Swapping side chains in a nanobody against a CdiI immunity protein

The nanobody covered a largely helical surface on its target, a bacterial CdiI immunity protein domain-containing protein. Two helical stretches and the loops after them presented hydrophobic side chains among lysines, glutamates and smaller polar residues.

Target sequence: MINSFESNFPQMYQFLGAWFSDLDYEDLTYKEVVKNYKKAAKSQEIDLLKLEFKEILTKKTIDYKYISHLSNIYFEDETDLLKWLNEIFVYLEKE

Starting nanobody: EVQLVESGGGVVQPGGSLRLSCVASRIDVSTSLMAWYRQTPGNQRDWLATIFPQDIIVYADSVKGRFTVSRDNAKNTVYLQMNSLRPEDTALYYCRDLVKDYWGQGTLVTVSS

Folding the sequences together gives this model.
């Protein structure tokens, strides 16, 4: 049960935990974090992450408190999380 | 196959309004993630808004307060109401099924005096 998110969404799990959890120590915008991720990641990894984003965005409910803990980002409610996820997905699709 | 057909584009003066429609077939817009984008020549498509199944709507900052998205489930249609139009809103406007990654062919909006 504890590993169900990591098992179902391995790219999203690593992306949130590795690239956003340390932002308190860096002066980067979310757009800049995504740009840096895209420079470091392989194209196959980026494509898999995009597929996981699409799947997560279609879920009827998302545990925004869990995502807050994983990413170290405060989300006020599910709407706040959905707005952020949509914004990050837009950055992932840009060149 | 999924088909998205945009309409309602045209020529309008600055400060004017237009309402775009996106009629979908072979998907149910009430349970889909539907989005509006626009594209100017030489640029990538810009995201404008997403409507979620429970009528949660998210807007890009550039259009918030001027553009409104709505959905008519009985007509399987998503709308983009554009108010206070500016010359920089001139673009080809697309609707998209975000999950299945289908795009319409677009409808042209021209804002000029």
């Amino acid at each position: 049960m504890i590993n169900s998110f990591e098992s179902n969404f391995p790219q999203m799990y690593q992306f949130l935990g590795a690239w956003f959890s340390d932002l308190d120590y860096e002066d980067l915008t979310y757009k800049e974090v995504v740009k840096n991720y895209k420079k470091a990641a392989k194209s196959q990894e980026i494509d898999l992450l995009k597929l996981e984003f699409k799947e997560i965005l279609t879920k009827k409910t998302i545990d925004y408190k869990y995502i807050s803990h994983l990413s170290n980002i405060y989300f006020e409610d599910e709407t706040d999380l959905l707005k952020w996820l949509n914004e990050i997905f837009v950055y992932l699709e840009k060149e | 196959e999924v088909q998205l057909v945009e309409s309602g584009g045209g020529v309008v003066q600055p400060g004017g309004s237009l309402r775009l429609s996106c009629v979908a077939s072979r998907i149910d817009v009430s349970t889909s993630l539907m989005a509006w984008y626009r594209q100017t020549p030489g640029n990538q498509r810009d995201w404008l808004a997403t409507i979620f199944p429970q009528d949660i709507i998210v807007y890009a900052d550039s259009v918030k307060g001027r553009f409104t998205v709505s959905r008519d489930n009985a007509k399987n249609t998503v709308y983009l109401q554009m108010n206070s139009l500016r010359p920089e809103d001139t673009a080809l406007y697309y609707c998209r099924d975000l999950v299945k990654d289908y795009w319409g062919q677009g409808t042209l909006v021209t804002v000029s005096s």

All structures and binding outcomes here were computed rather than measured, and experiments might disagree. Numbering runs sequentially along each chain, without an antibody scheme.

Initially, the binder's CDR1 met target Leu57 and Thr58, CDR2 reached Leu57, Leu82, Lys83 and Asn86, and CDR3 faced Lys54, Thr58, Phe89 and Glu93. Framework residues lay along the target's C-terminal end. Each variant was built on and compared with the best design so far, called the reference.

1. The Asp101Trp variant was predicted to perform far worse than the reference. This CDR3 aspartate had only grazed target Lys54, yet with tryptophan no reliable pose emerged. Added bulk or lost charge may have mattered, but so slight a contact explained little.

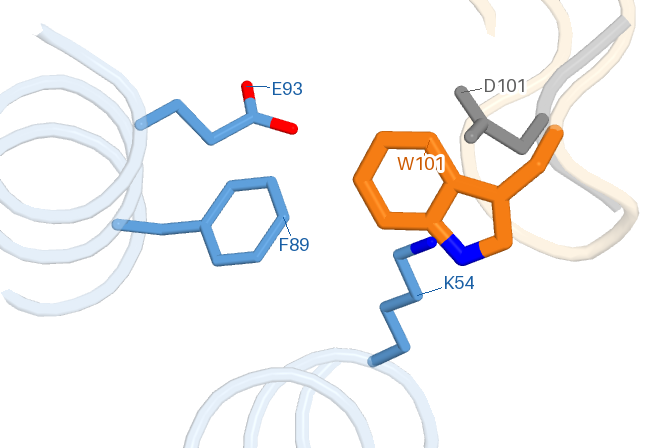
Asp101Trp laid onto the earlier pose, with the old side chain gray, the new one orange, and target Lys54, Phe89 and Glu93 blue. The close-ups each come from a single predicted structure, whose polar contacts are dashed; some don't hold up in repeat predictions, and the text doesn't count them.

2. The variant combining Val58Asp and Leu98Phe was predicted to bind more favorably and became the reference. In CDR2, Asp58 kept valine's contact with target Lys83, hydrogen-bonded to Asn86 and touched Glu87 despite their like charges. In CDR3, Phe98 retained target Phe89 and added Leu57. Nearby, binder Phe52 traded target Leu57 for Asn86, and binder Ile56 reached Thr79. Neither swap could be credited from this pair alone.

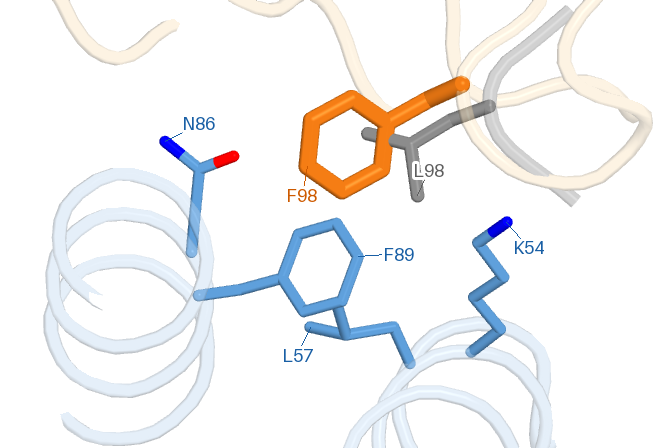
Leu98Phe with target Lys54, Leu57, Asn86 and Phe89.

3. Following Leu33Gln and Phe98Met, predicted binding was greatly reduced. In CDR1, Gln33 replaced leucine's packing against target Leu57 with a hydrogen bond to its backbone, while Met98 kept target Phe89 but also lost Leu57. Stripping two hydrophobic partners from one leucine was a plausible cause.

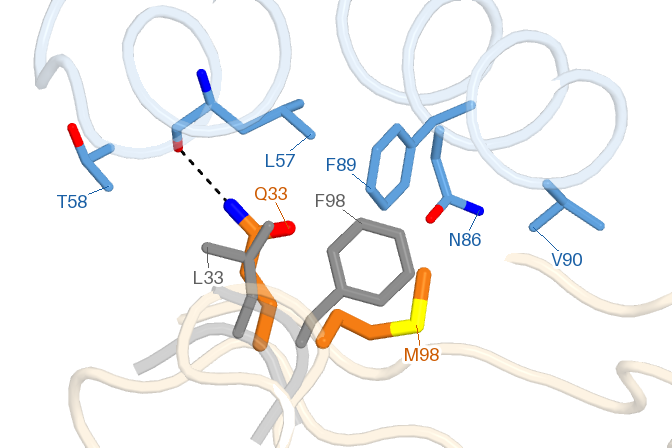
Leu33Gln and Phe98Met with target Leu57, Thr58 and Phe89.

4. The Arg96Glu variant's affinity was estimated to be far below that of the reference. The CDR3 arginine had formed a salt bridge with target Glu93, albeit near the positive Lys54, whereas glutamate found no lasting partner. Losing that bridge probably outweighed new contacts from binder Tyr37 and Ile57 to target Lys94 and Lys83.

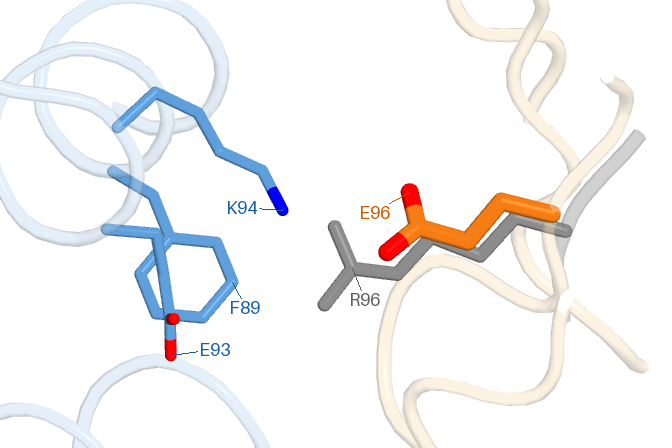
Arg96Glu with target Phe89, Glu93 and Lys94.

5. The Thr50Glu variant performed far worse than the reference in the predictions. The small CDR2 threonine had rested against target Asn86 and hydrogen-bonded to it. With glutamate the binder could not be placed reliably, suggesting that a longer, charged side chain fitted poorly there.

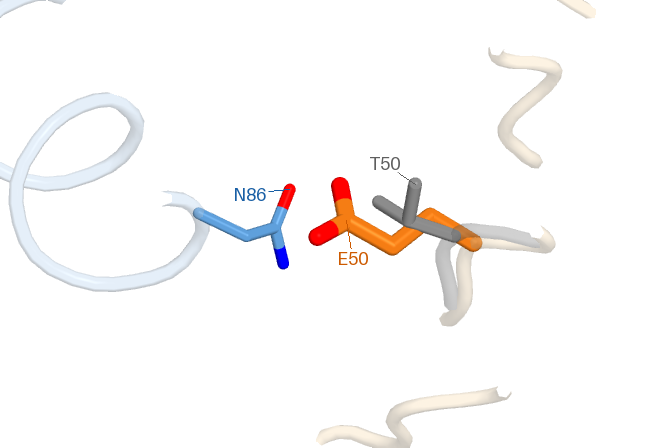
Thr50Glu laid onto the earlier pose, with target Asn86.

6. In the modelled complex, the Leu33Trp variant bound less favorably than the reference. Tryptophan kept the contact with target Leu57 and extended to Leu82, but binder Asp58 lost its hydrogen bond to target Asn86. The large ring may have gained its packing by disturbing CDR2.

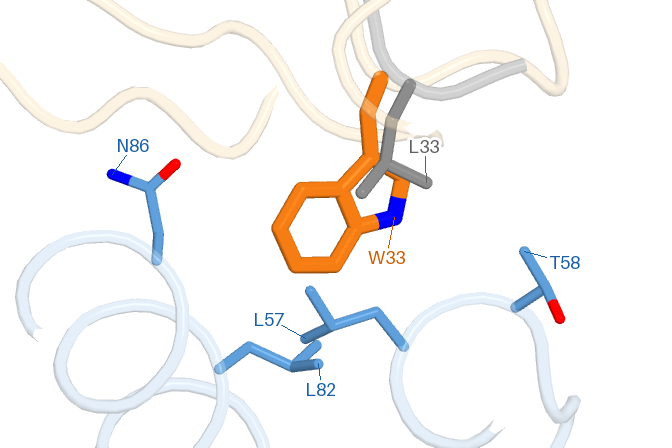
Leu33Trp with target Leu57, Thr58, Leu82 and Asn86.

7. After Ile56Ala and Arg96Gln, computed binding fell sharply. In CDR2, isoleucine had lain against target Thr79 and Lys83, while alanine only brushed Thr79. Neutral Gln96 lost the salt bridge to target Glu93, as glutamate had. Either loss could have contributed.

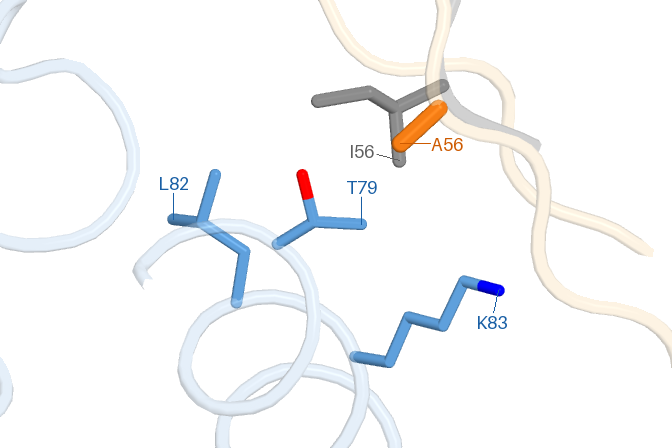
Ile56Ala with target Thr79, Leu82 and Lys83.

8. The Phe98Val variant had a higher estimated affinity and became the reference, carrying Asp58 forward. Valine kept target Phe89 and gave up Leu57, which binder Phe52 regained. Binder Leu33 picked up target Thr58 as binder Val99 loosened from it, and binder Gln54 hydrogen-bonded to the backbone of target Lys59. The smaller side chain perhaps let the other loops settle closer.

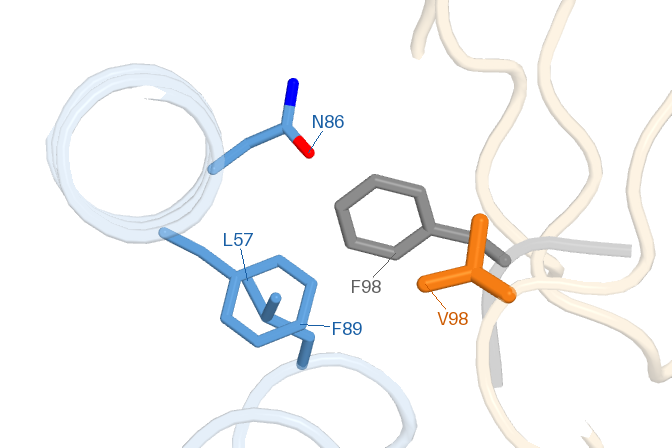
Phe98Val with target Leu57, Asn86 and Phe89.

9. The Asp58Lys variant was predicted to fare far worse than the reference. Aspartate had engaged target Lys83, Asn86 and Glu87, whereas lysine yielded no trustworthy pose. Although a positive charge might seem suited to Glu87, lysine's length or repulsion from Lys83 may have counted for more.

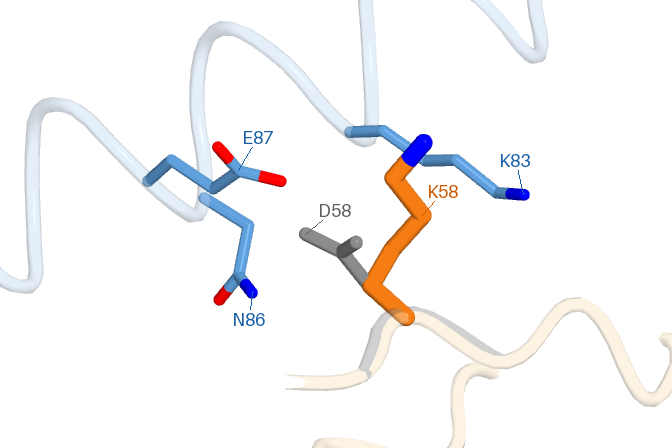
Asp58Lys laid onto the earlier pose, with target Lys83, Asn86 and Glu87.

10. In simulations, the variant with Phe52Tyr and Asp58Glu was predicted to bind much less favorably than the reference. In CDR2, Phe52 had covered target Leu57, Leu82 and Asn86, the last also bonded to binder Asp58. Both swaps were conservative, yet the pose became uncertain, hinting at little room for an extra hydroxyl, an extra methylene or both.

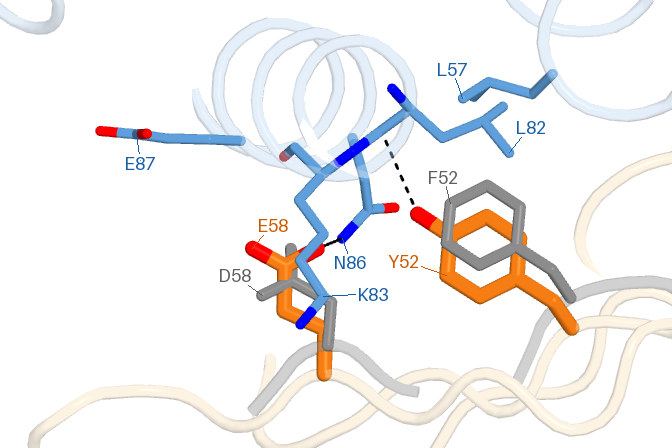
Phe52Tyr and Asp58Glu with target Leu57, Leu82, Lys83, Asn86 and Glu87.

11. Following Ile56Glu, predicted binding was essentially unaltered, and the reference kept isoleucine. Glutamate lost target Lys83 but stayed against Thr79 and hydrogen-bonded to it. A backbone hydrogen bond from binder Ile57 to target Lys83, and contact between binder Pro53 and target Thr58, may have helped balance the exchange.

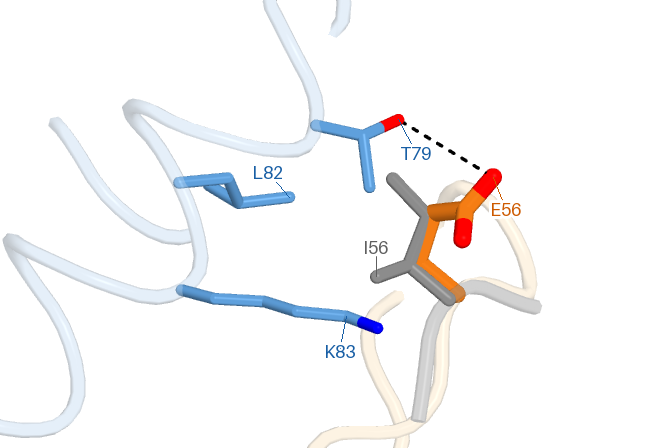
Ile56Glu with target Thr79, Leu82 and Lys83.

12. The Val99Phe variant's estimated affinity was far lower than that of the reference. This CDR3 valine had only skimmed target Lys54 and Thr58, and phenylalanine pressed against both. The contacts did not explain the loss.

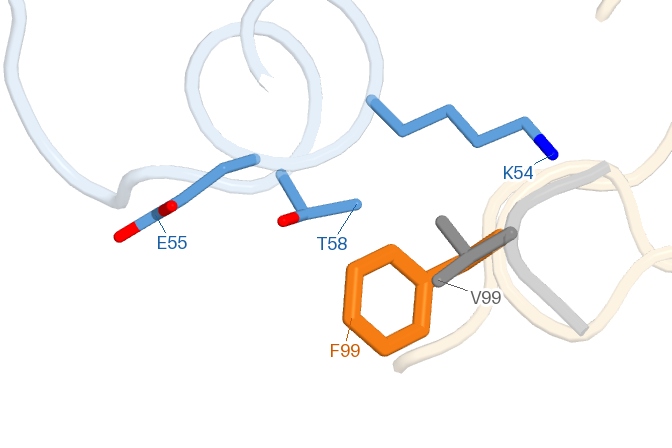
Val99Phe with target Lys54, Glu55 and Thr58.

13. The variant pairing Val29Phe with Asp58Val was predicted to perform worse than the reference. CDR1 position 29 made no lasting target contact either way. Val58 kept target Lys83 but lost Glu87 and the Asn86 hydrogen bond, and binder Trp47 and Thr50 lost packing on those same two residues. Binder Val98 gained a backbone hydrogen bond to target Lys54. The losses pointed toward position 58, without excluding an effect of Phe29.

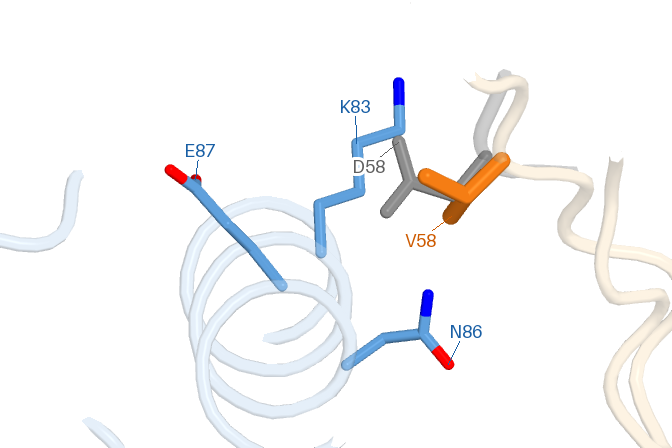
Asp58Val with target Lys83, Asn86 and Glu87.

14. In the modelled complex, the Ile56His variant bound far less favorably than the reference. Histidine retained target Thr79 but lost Lys83, and binder Trp47 parted from target Glu87. Glutamate had also lost Lys83, so the difference may have been histidine's lack of compensating hydrogen bonds.

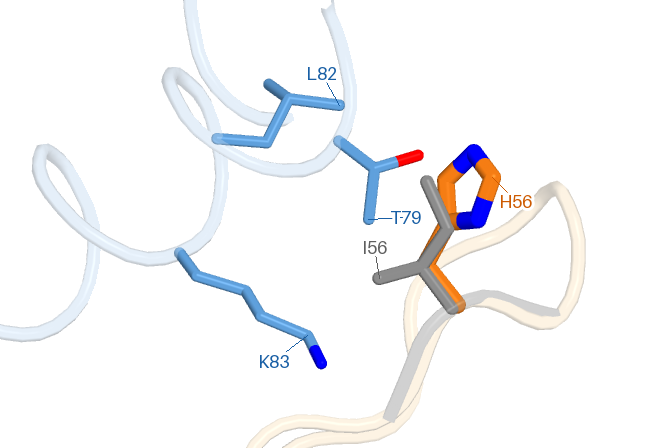
Ile56His with target Thr79, Leu82 and Lys83.

15. Following Asp58Ile, computed binding was reduced. Like valine, isoleucine held only target Lys83, giving up Asn86 and Glu87, while binder Trp47, Thr50 and Ile56 each lost a packing contact. This single swap supported the idea that aspartate's hydrogen bond helped seat its neighbors.

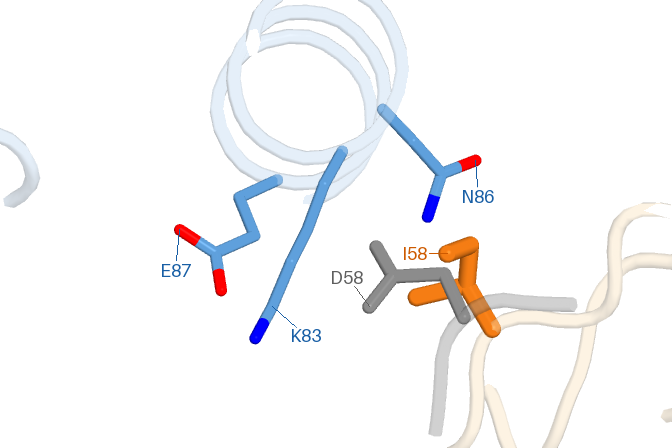
Asp58Ile with target Lys83, Asn86 and Glu87.

16. With Phe52Glu and Arg96Leu, estimated affinity was far below that of the reference. No dependable pose remained. One swap put a charge where a ring had covered target Leu57 and Leu82, and the other removed the partner of target Glu93, so either could have been responsible.

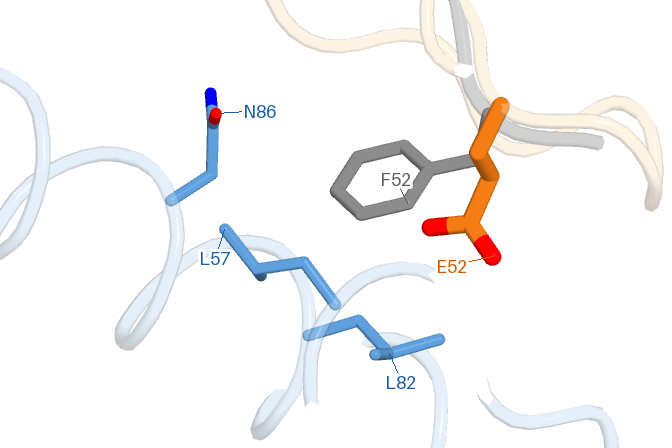
Phe52Glu laid onto the earlier pose, with target Leu57, Leu82 and Asn86.

17. The variant with Ile56Gln and Val99Arg was predicted to do far worse than the reference. Isoleucine had contacted target Thr79 and Lys83, and valine had sat lightly by target Lys54 and Thr58. Arginine might have been repelled by Lys54, but without a credible pose the cause stayed unresolved.

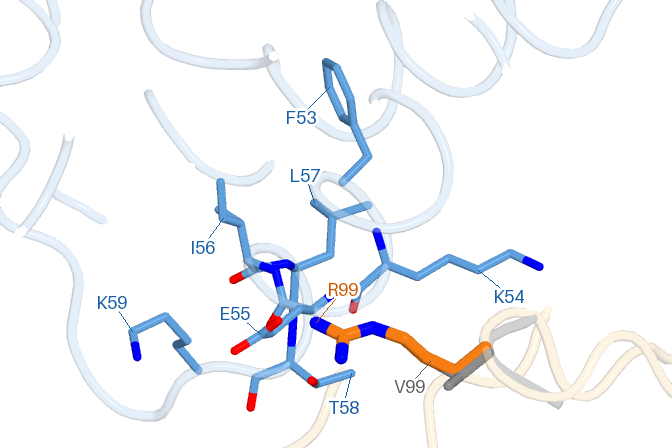
Val99Arg laid onto the earlier pose, with target residues Phe53 through Lys59.

18. In simulations, the variant with Val98Phe and Val99Asp was predicted to bind much less favorably than the reference. Phe98 kept target Phe89, Asp99 settled against target Thr58, and binder Asp101 gained a salt bridge to target Lys54. However, binder Gln54 lost its bond to target Lys59. Undoing the earlier valine swap probably contributed, though aspartate's share was unknown.

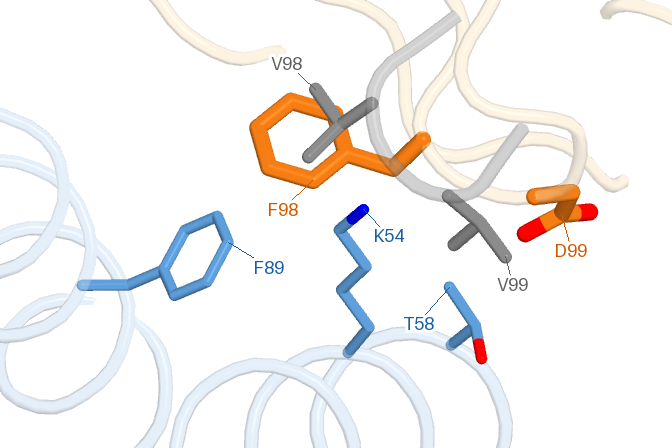
Val98Phe and Val99Asp with target Lys54, Thr58 and Phe89.

The best design overall was variant 8, which differed from the start by Val58Asp and Leu98Val. It was predicted to bind far better than the starting nanobody, with a confidently modelled interface.

Final sequence: EVQLVESGGGVVQPGGSLRLSCVASRIDVSTSLMAWYRQTPGNQRDWLATIFPQDIIDYADSVKGRFTVSRDNAKNTVYLQMNSLRPEDTALYYCRDVVKDYWGQGTLVTVSS

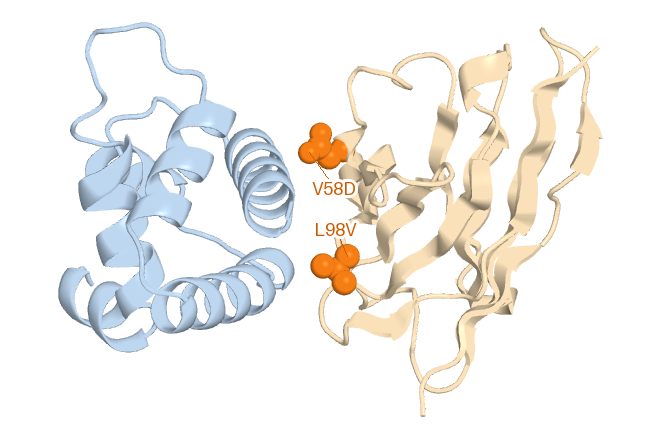
The final complex, with the target pale blue, the binder pale orange, and the Val58Asp and Leu98Val side chains as orange spheres.

For this target, the predictions favored short polar side chains at binder positions 50 and 58, threonine and aspartate, both hydrogen-bonded to target Asn86. They favored hydrophobic cover for target Leu57 and Leu82 from binder Leu33 and Phe52, a compact valine at 98 against target Phe89, and arginine at 96 opposite target Glu93. Binder position 56 accepted isoleucine or glutamate beside target Thr79, while framework Trp47, never varied, lay against target Glu87 and Val90. In the binder, the predictions argued against large aromatics at 33, 99 and 101, histidine at 56, glutamate at 50 or 96, and lysine or a branched hydrophobic residue at 58.